Designing a minibinder against a Caenorhabditis DUF38 domain-containing protein

Target sequence: MSRPLSYLSLKCVILFLEPHSRFKVIASMPSLKFADLAIPFHIHNLDLEQSKFKINQAEFKFDMVKIFNKDKTRYNEYFRLTINYITHEYLTAQESIEKAMWYLAKKLFRDNMIVTNLSLRSEGEVRLTWLPFDLKLKTHRLFVGQGASLIQAKQLTRDCDPTIQRV

Starting binder: MSREVEERLEKVREYARAKDYPGAKRALRELLANLSEEEAARAKNIAANIIAENGGSIEDILYILVFL

This is the structural model for those sequences.
């Protein structure tokens, strides 16, 4: 048997993968790229915040940690990414948390993404600057936190008519 | 950590020193194929730090941590 899986079988496999798993599979099997592009991402819960986001059960948390010397006159900054319970630390390359989150958003959040429950949370009614400006999410239910930008929330879902709730 | 894992991580380090980050990622992918989830997480941490110490970008580091 030298033939690849049928197109329908490939679509079923791709459709049910979590987004980061789907990305890993496509990266390792470029022949699946056309199938991947034809199939939307289906996300049940997408939570977006200033320094973390959660796709279903997968939480990506970002922060910068300052570690001072004994005299507290100098410090080193470490970029820290926590995926669920696994923390990764390294010396920063002068990049911001926002740039890191933007990079991942560009890879993980596609225009064909369908989201059942979308939650936006922020503070000070400031937009989440790490979200790509032209990102659109097909959303059924939209939850907007008291400190999140309603304008940004409506812009994200401008091509659909979600049930909107201010929480 | 086994001798084979240490040898593979040394390959990652050699590629990173040469600024060959695609090579480092390929060597790491080969290593991860044979590791448990816990071993893979540790290897990714080590490799990400190797790349950061050798001038790699945040994009290279995030690729390793999230997509490998």
């Amino acid at each position: 048997m030298s033939r690849p899986l049928s197109y329908l079988s490939l679509k079923c496999v791709i459709l049910f993968l979590e987004p980061h798993s789907r990305f890993k599979v496509i990266a390792s099997m470029p022949s699946l790229k056309f199938a991947d592009l034809a199939i939307p991402f289906h996300i049940h819960n997408l939570d977006l915040e200033q320094s973390k986001f959660k796709i279903n059960q997968a939480e990506f948390k970002f922060d910068m940690v300052k570690i001072f010397n004994k005299d507290k006159t100098r410090y080193n900054e470490y970029f820290r990414l926590t995926i669920n319970y696994i923390t990764h630390e390294y010396l920063t390359a002068q990049e911001s948390i926002e740039k890191a989150m933007w990079y991942l958003a560009k890879k993980l959040f596609r225009d064909n993404m369908i989201v059942t429950n979308l939650s936006l949370r922020s503070e000070g009614e400031v937009r989440l600057t790490w979200l790509p400006f032209d990102l659109k999410l097909k959303t059924h239910r939209l939850f907007v936190g008291q400190g999140a930008s309603l304008i940004q929330a409506k812009q994200l879902t401008r091509d659909c008519d979600p049930t909107i709730q201010r929480v | 950590m086994s001798r084979e894992v240490e040898e593979r991580l040394e390959k990652v380090r050699e590629y990173a020193r040469a600024k060959d980050y695609p090579g480092a990622k390929r060597a790491l992918r080969e290593l991860l194929a044979n590791l448990s989830e816990e071993e893979a997480a540790r290897a990714k941490n080590i490799a990400a730090n190797i790349i950061a110490e050798n001038g790699g970008s945040i994009e290279d580091i995030l690729y390793i941590l999230v997509f490998l």

All structures and binding outcomes here are computed predictions, and none has been measured in the laboratory.

The starting binder serves as the first reference. Step 1 gives it asparagine in place of Glu59 and tyrosine in place of Phe67, and computed binding goes down. Both sites lie in the binder's fourth helix. The shorter Asn59 scarcely reaches the target's Tyr103, while Tyr67 keeps the target's Phe23 and Lys107 but loses Leu104 and Leu108. Its added hydroxyl may suit this oily patch poorly, though either mutation could be responsible.

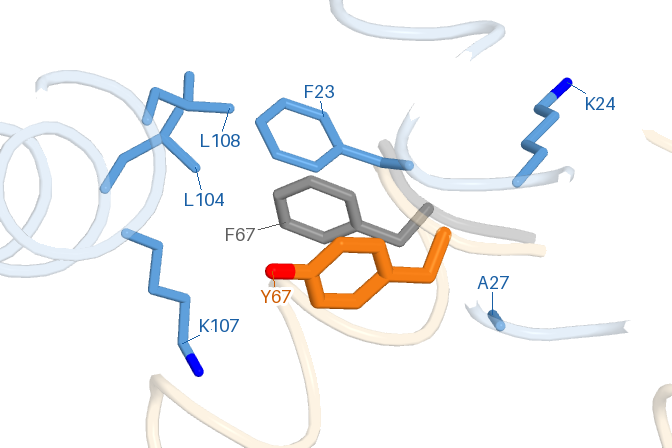
Tyrosine in place of Phe67 near the target's Phe23, Leu104, Lys107 and Leu108, with the old side chain gray, the new one orange and target residues blue. Each close-up shows one of several predicted models, with close polar atoms joined by dashes; the discussion ignores those that don't recur across predictions.

Step 2 puts valine in place of Leu32 and glutamine in place of Leu68. Predicted affinity is essentially unchanged, and the reference stays. Position 32, in the second helix, has no lasting contact with the target, and position 68, at the binder's tail, only grazes the target's Lys24 before and after.

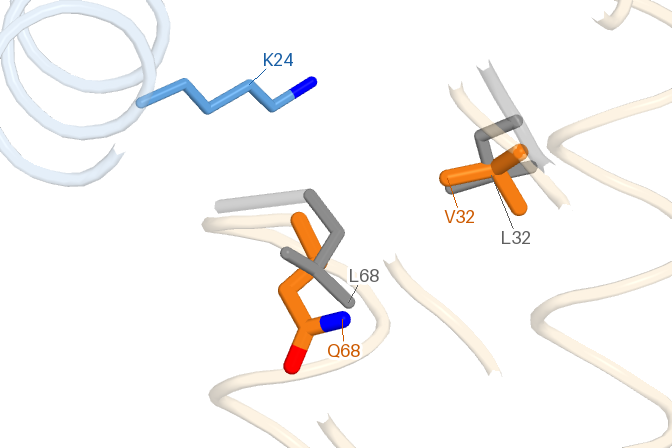
Glutamine in place of Leu68 and valine in place of Leu32, with the target's Lys24.

In step 3, proline in place of Ile58 and glycine in place of Leu65 are predicted to weaken binding greatly. No reliable bound arrangement emerges. In the reference, Ile58 rests on the target's Phe79, Tyr90 and Glu95, and Leu65 on its Leu81 and His88. Glycine has no side chain to offer there, and both replacements may unsettle the fourth helix.

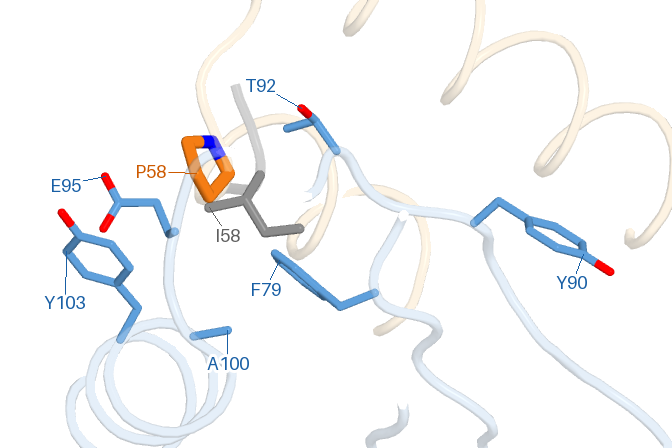
Proline in place of Ile58, near the target's Phe79, Tyr90 and Glu95.

Step 4 brings phenylalanine in place of Ile61, proline in place of Leu62 and methionine in place of Phe67. Computed binding falls sharply, and the binder cannot be placed with confidence. Ile61 normally meets the target's Tyr90, and Leu62 nestles among its Phe79, Ala100, Tyr103 and Leu104. Proline is a natural suspect because it interrupts a helix's backbone hydrogen bonds, but its effect is not isolated.

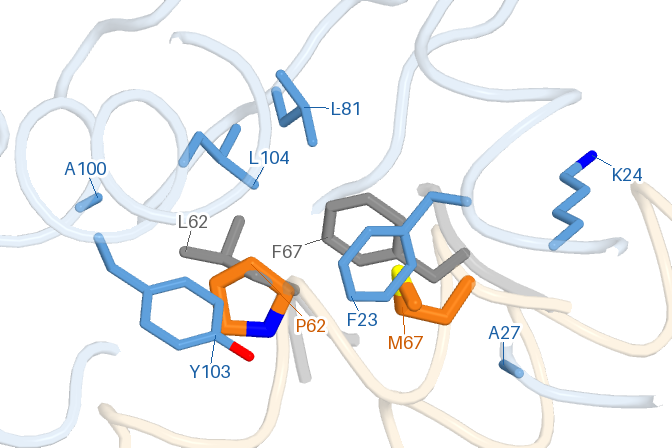
Proline in place of Leu62 and methionine in place of Phe67, overlaid on the reference pose near the target's Phe23, Tyr103 and Leu104.

Step 5 combines leucine in place of Ala41, aspartate in place of Phe67 and tryptophan in place of Leu68, which is expected to hurt badly. The complex becomes uncertain. Ala41, in the third helix, and Leu68 had only marginal contacts. Aspartate would bring a charge to the largely nonpolar patch that Phe67 covered, a plausible cost.

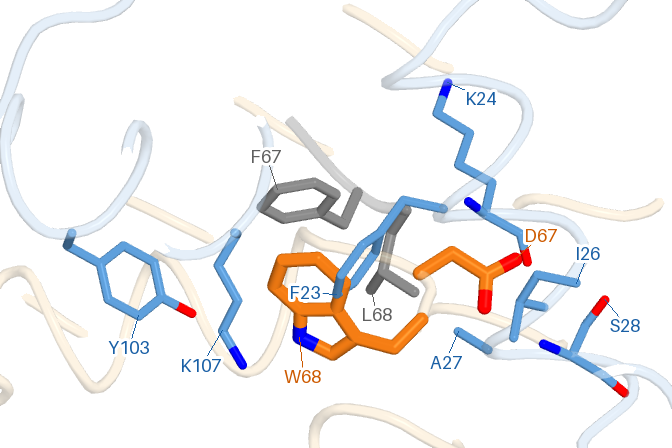
Aspartate in place of Phe67 and tryptophan in place of Leu68, overlaid on the reference pose beside the target's Phe23, Lys24 and Lys107.

With leucine in place of Ala41, glutamate in place of Ala52 and lysine in place of Leu65 in step 6, predicted affinity decreases steeply. No dependable pose is found. The two alanines only brushed the target's strands, whereas Leu65 sat against its Leu81 and His88, where burying a charged lysine would probably be costly.

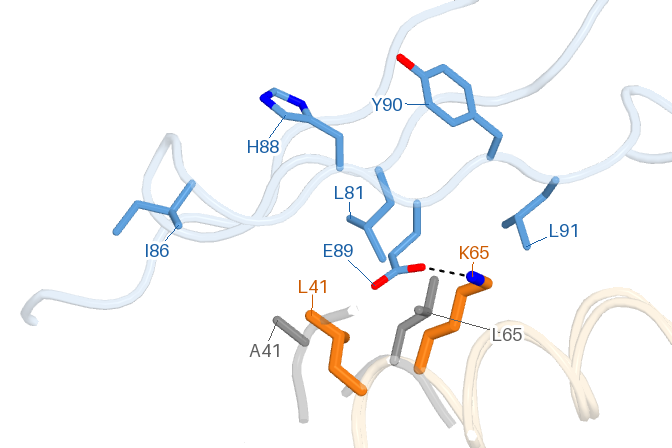
Lysine in place of Leu65 and leucine in place of Ala41, near the target's Leu81, Ile86 and His88.

Step 7 places proline in place of Leu62 and phenylalanine in place of Leu68. Computed binding drops far below the reference, and the docking is uncertain. Since the tail contributes little contact, the likelier cause is proline disturbing the helix and removing leucine's fit against the target's Tyr103 and Leu104.

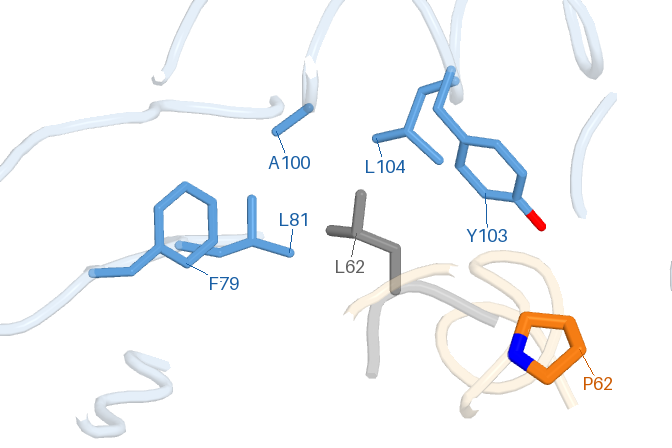
Proline in place of Leu62, overlaid on the reference pose among the target's Phe79, Ala100, Tyr103 and Leu104.

In step 8, tryptophan in place of Gly56 and arginine in place of Leu68 are predicted to weaken binding severely. The binder has no convincing placement, which the sparse original contacts at these sites do not explain. Gly56 lies in the loop before the fourth helix and may permit a turn that tryptophan resists.

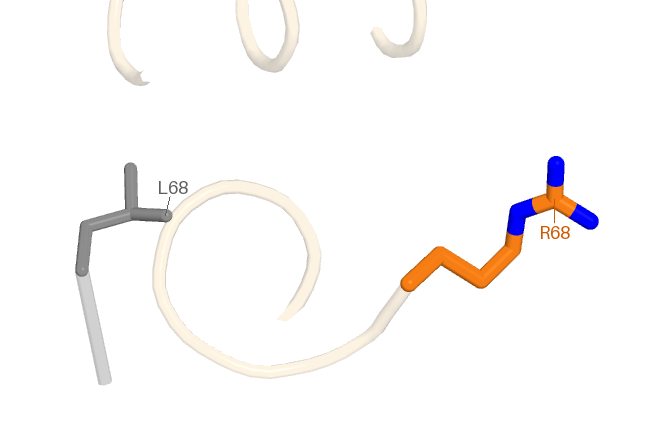
Arginine in place of Leu68, overlaid on the reference pose, with no target residue near enough to draw.

Step 9 uses glutamate in place of Ala41 and aspartate in place of Glu59, and predicted affinity decreases. Glu41 now reaches the target's Ile86, and Asp59 still meets its Tyr103. Binder Leu62 loses the target's Phe79, but that also happened harmlessly in step 2, so the contacts give no clear reason. The starting binder remains the reference.

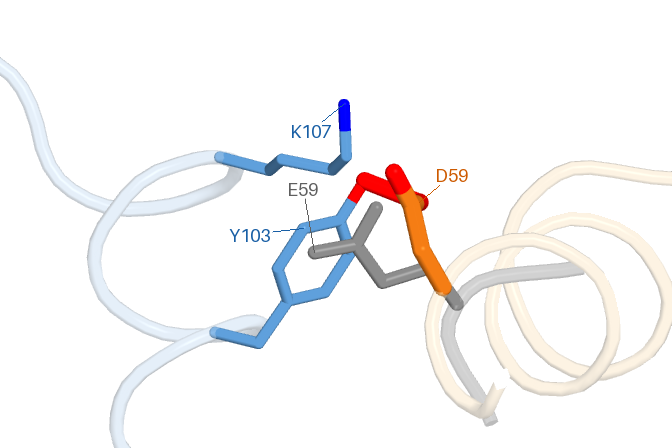
Aspartate in place of Glu59, beside the target's Tyr103 and Lys107.

Step 10 introduces asparagine in place of Ala41, threonine in place of Asn45 and glutamine in place of Ile58. Computed binding goes up greatly, and this design becomes the reference. Asn41 settles against the target's Ile86 and His88, and Thr45 preserves the hydrogen bond to His88. Gln58 still lies against the target's Phe79 and Tyr90, but its amide can also hydrogen bond to Tyr90, which isoleucine's side chain cannot.

Elsewhere, binder Arg29 and Tyr63 reach the target's Ser28 and Ala27, respectively, and the backbone of binder Val66 bonds to the target's His20. Binder Phe67 leaves the target's Leu104. The predicted gain may reflect a better seating overall and belongs to the three mutations together.

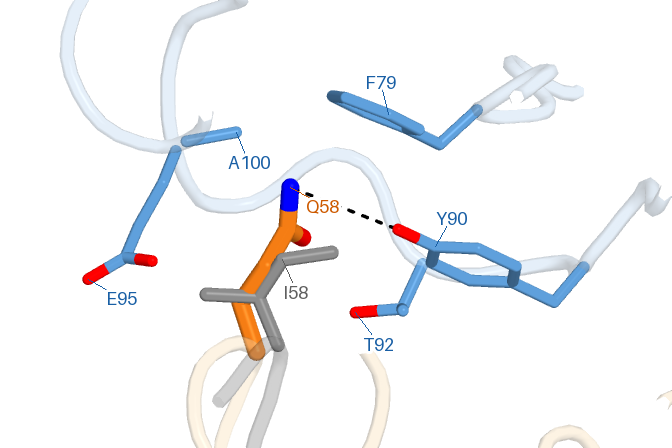
Glutamine in place of Ile58, near the target's Phe79, Tyr90 and Ala100.

In step 11, aspartate in place of Tyr63 and leucine in place of Phe67 are expected to help, and both are carried forward. Position 63 trades contact with the target's Ala27 for a salt bridge to its Lys107, a plausible benefit of pairing opposite charges. Leu67 gives up the target's Leu108 but still covers Phe23, Ala27 and Lys107, suggesting that this site does not require an aromatic ring.

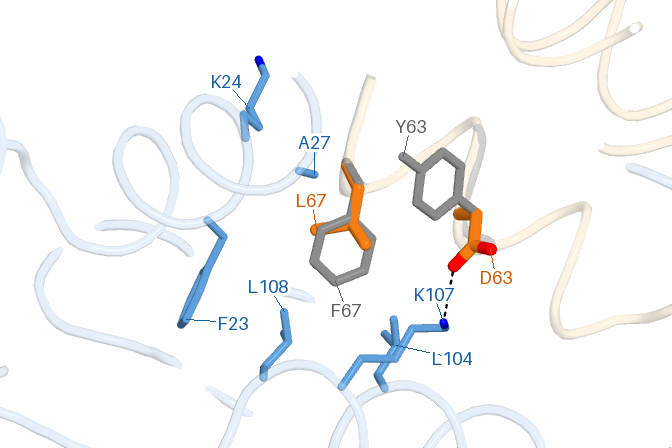
Leucine in place of Phe67 and aspartate in place of Tyr63, near the target's Phe23, Ala27 and Lys107.

Step 12 adds leucine in place of Lys25, asparagine in place of Gln58 and leucine in place of Asp60. Predicted affinity increases, giving a new reference. The shorter Asn58 no longer touches the target's Ala100 but retains the hydrogen bond to its Tyr90, and binder Ala48 now meets that ring too. Neither leucine makes steady contact with the target, so any contribution from them is probably indirect, perhaps through the binder's fold.

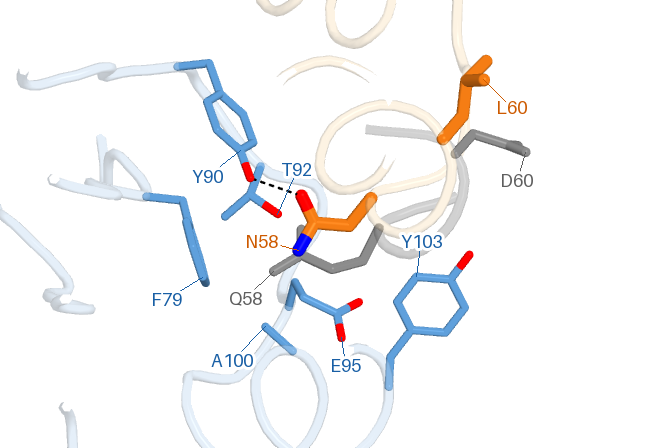
Asparagine in place of Gln58 and leucine in place of Asp60, with the target's Tyr90, Glu95 and Ala100.

Step 13 tries leucine in place of Thr45 and leucine in place of Glu59. Computed binding goes down drastically, leaving no trustworthy pose. Leucine cannot reproduce the hydrogen bond from Thr45 to the target's His88. Glu59 lay against the target's Tyr103 but close to the like charge of its Glu95, and any relief from removing that repulsion is evidently outweighed.

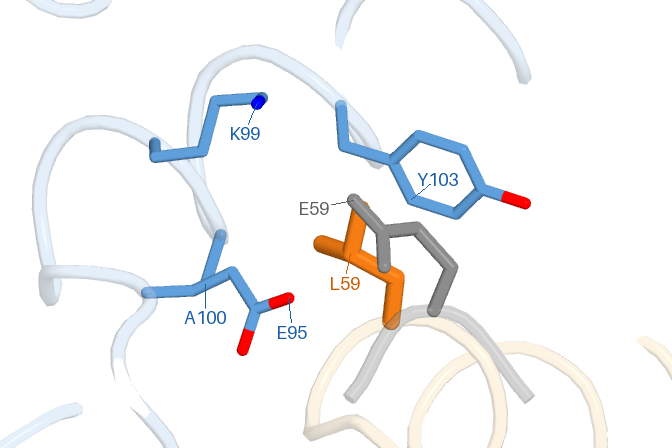
Leucine in place of Glu59, near the target's Glu95, Lys99 and Tyr103.

Serine in place of Arg29 and leucine in place of Asp63, in step 14, are predicted to weaken binding by a wide margin. Ser29 no longer reaches the target's Ser28. Asp63 had both a salt bridge to the target's Lys107 and a hydrogen bond to its Tyr103, whereas leucine merely skims Tyr103. The backbone bond from binder Val66 to the target's His20 also disappears, so a network of polar contacts seems to come undone.

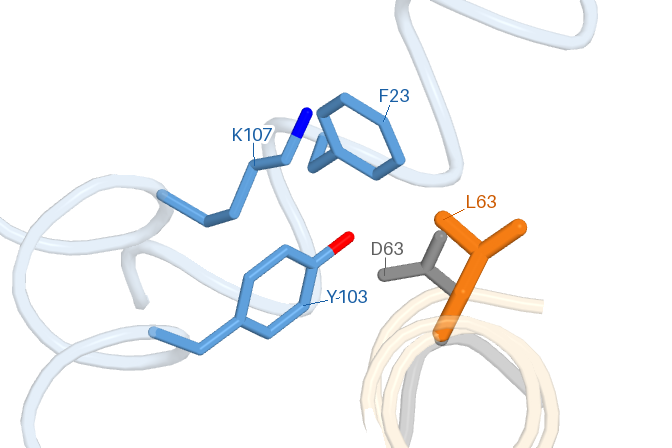
Leucine in place of Asp63, beside the target's Phe23, Tyr103 and Lys107.

Step 15 sets threonine in place of Val5, glutamate in place of the binder's Ala27 and glutamine in place of Asn58. Computed binding holds about level, and the reference is kept. Positions 5 and 27 make no steady target contact, and Gln58 maintains the hydrogen bond to the target's Tyr90. Either amide appears to serve, which hints that the predicted gain in step 12 owes something to the leucines.

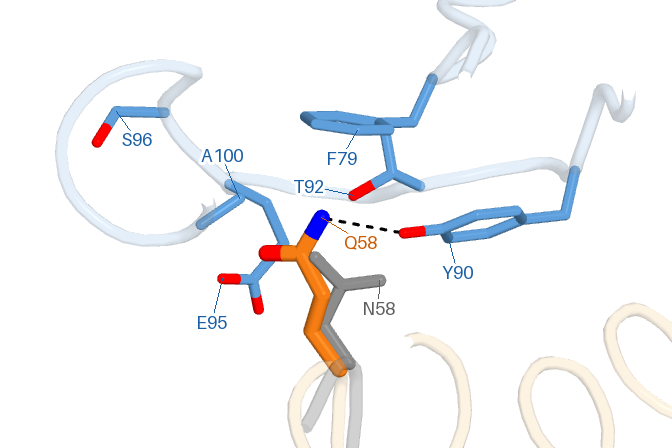
Glutamine in place of Asn58, near the target's Phe79, Tyr90 and Glu95.

In step 16, isoleucine in place of Thr45, histidine in place of Leu67 and methionine in place of Leu68 are expected to hurt a great deal. The bound arrangement is unresolved. As in step 13, position 45 loses the hydroxyl that can bond to the target's His88. Histidine also brings polarity beside the target's Phe23 and Ala27, and either change might matter.

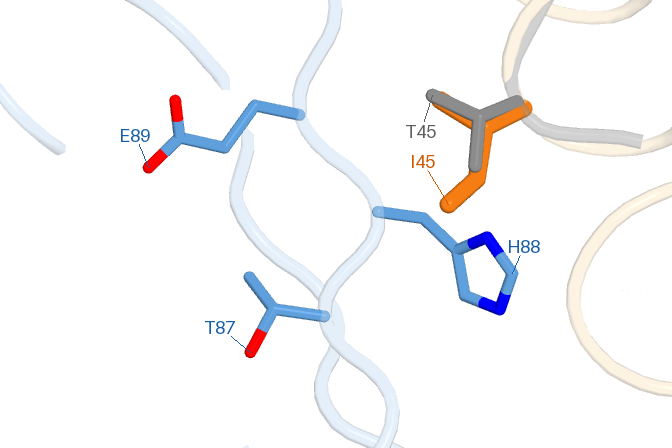
Isoleucine in place of Thr45, overlaid on the reference pose beside the target's Thr87, His88 and Glu89.

Step 17 makes three mutations: glutamine in place of Arg29, glutamate in place of Asn49 and alanine in place of Val66. Predicted affinity decreases. The binder shifts, and Gln29 loses the target's Ser28. Asn49 had bonded to the backbone of the target's Glu89, whereas Glu49 bonds to its Asn76 and Tyr78. The small Ala66 leaves the target's Phe60 and Leu104 for Lys107, and binder Thr45 loses its bond to His88. The new contacts apparently fail to compensate.

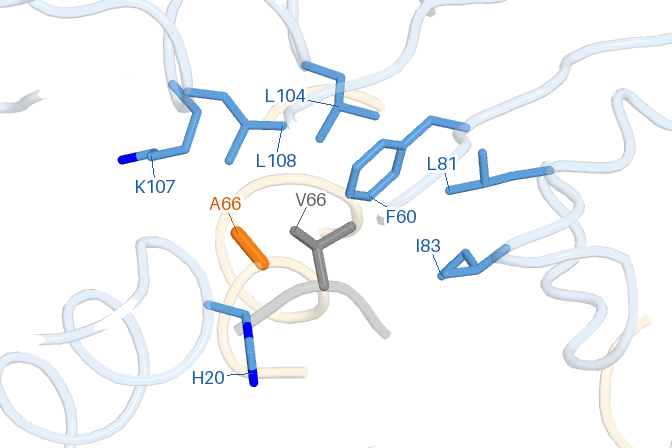
Alanine in place of Val66, near the target's His20, Phe60, Leu104 and Lys107.

With phenylalanine in place of Leu65 and isoleucine in place of Val66 in step 18, computed binding goes down. Phe65 keeps the target's Leu81, His88 and Tyr90, and Ile66 additionally reaches its Leu108. However, the backbone bond to the target's His20 is lost, and binder Asp63 parts from the target's Tyr103. Despite new hydrogen bonds to the target's Leu91 and Glu95, the extra bulk may keep the helix from seating properly.

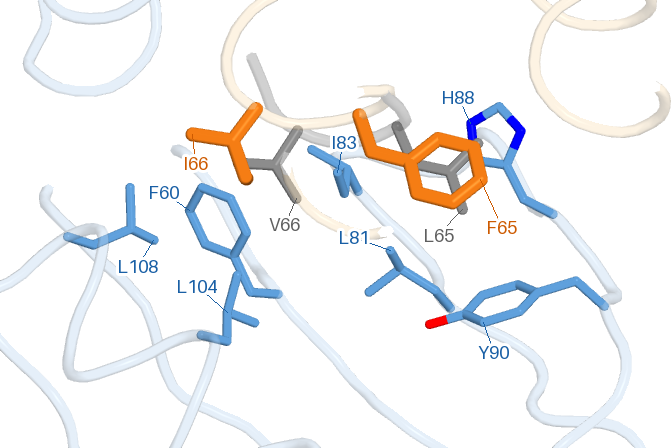
Isoleucine in place of Val66 and phenylalanine in place of Leu65, among the target's Phe60, Leu81, His88 and Leu104.

The best design is the reference from step 12. It carries Leu25, Asn41, Thr45, Asn58, Leu60, Asp63 and Leu67, has a confidently modelled interface, and is predicted to bind far more strongly than the starting binder.

Final binder: MSREVEERLEKVREYARAKDYPGALRALRELLANLSEEEANRAKTIAANIIAENGGSNELILDILVLL

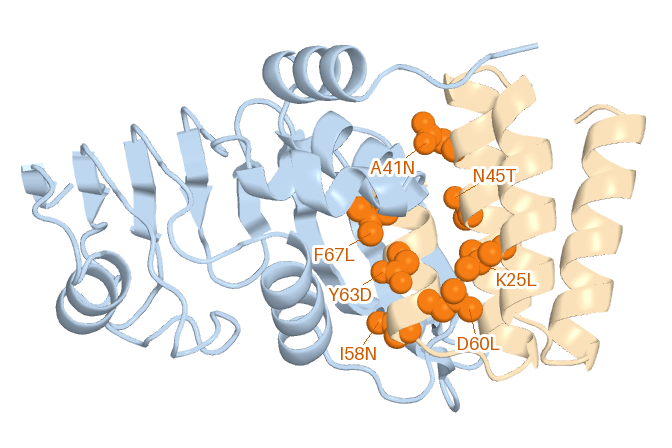
The final complex, with the target pale blue, the binder pale orange and side chains that differ from the start as orange spheres.

Although the mutations came in groups, the predictions favor an intact fourth helix with moderately sized nonpolar side chains. Binder Leu62 fits against the target's Ala100, Tyr103 and Leu104, Leu65 against Leu81, His88 and Tyr90, Val66 against Phe60 and Leu104, and Leu67 against Phe23, Ala27 and Lys107. Around this core they favor polar binder residues: an amide at 58 for the target's Tyr90, aspartate at 63 for Lys107 and Tyr103, threonine at 45 for His88, and asparagine at 41 and 49 for Ile86 and the Glu89 backbone. Binder Arg29 and Glu59 are best retained, since every variant replacing either has lower computed binding.

The predictions argue against proline or glycine within the fourth helix, charges at binder positions 65 and 67, added bulk at 65 and 66 together, nonpolar replacements at 45 and 63, and possibly a large residue at Gly56.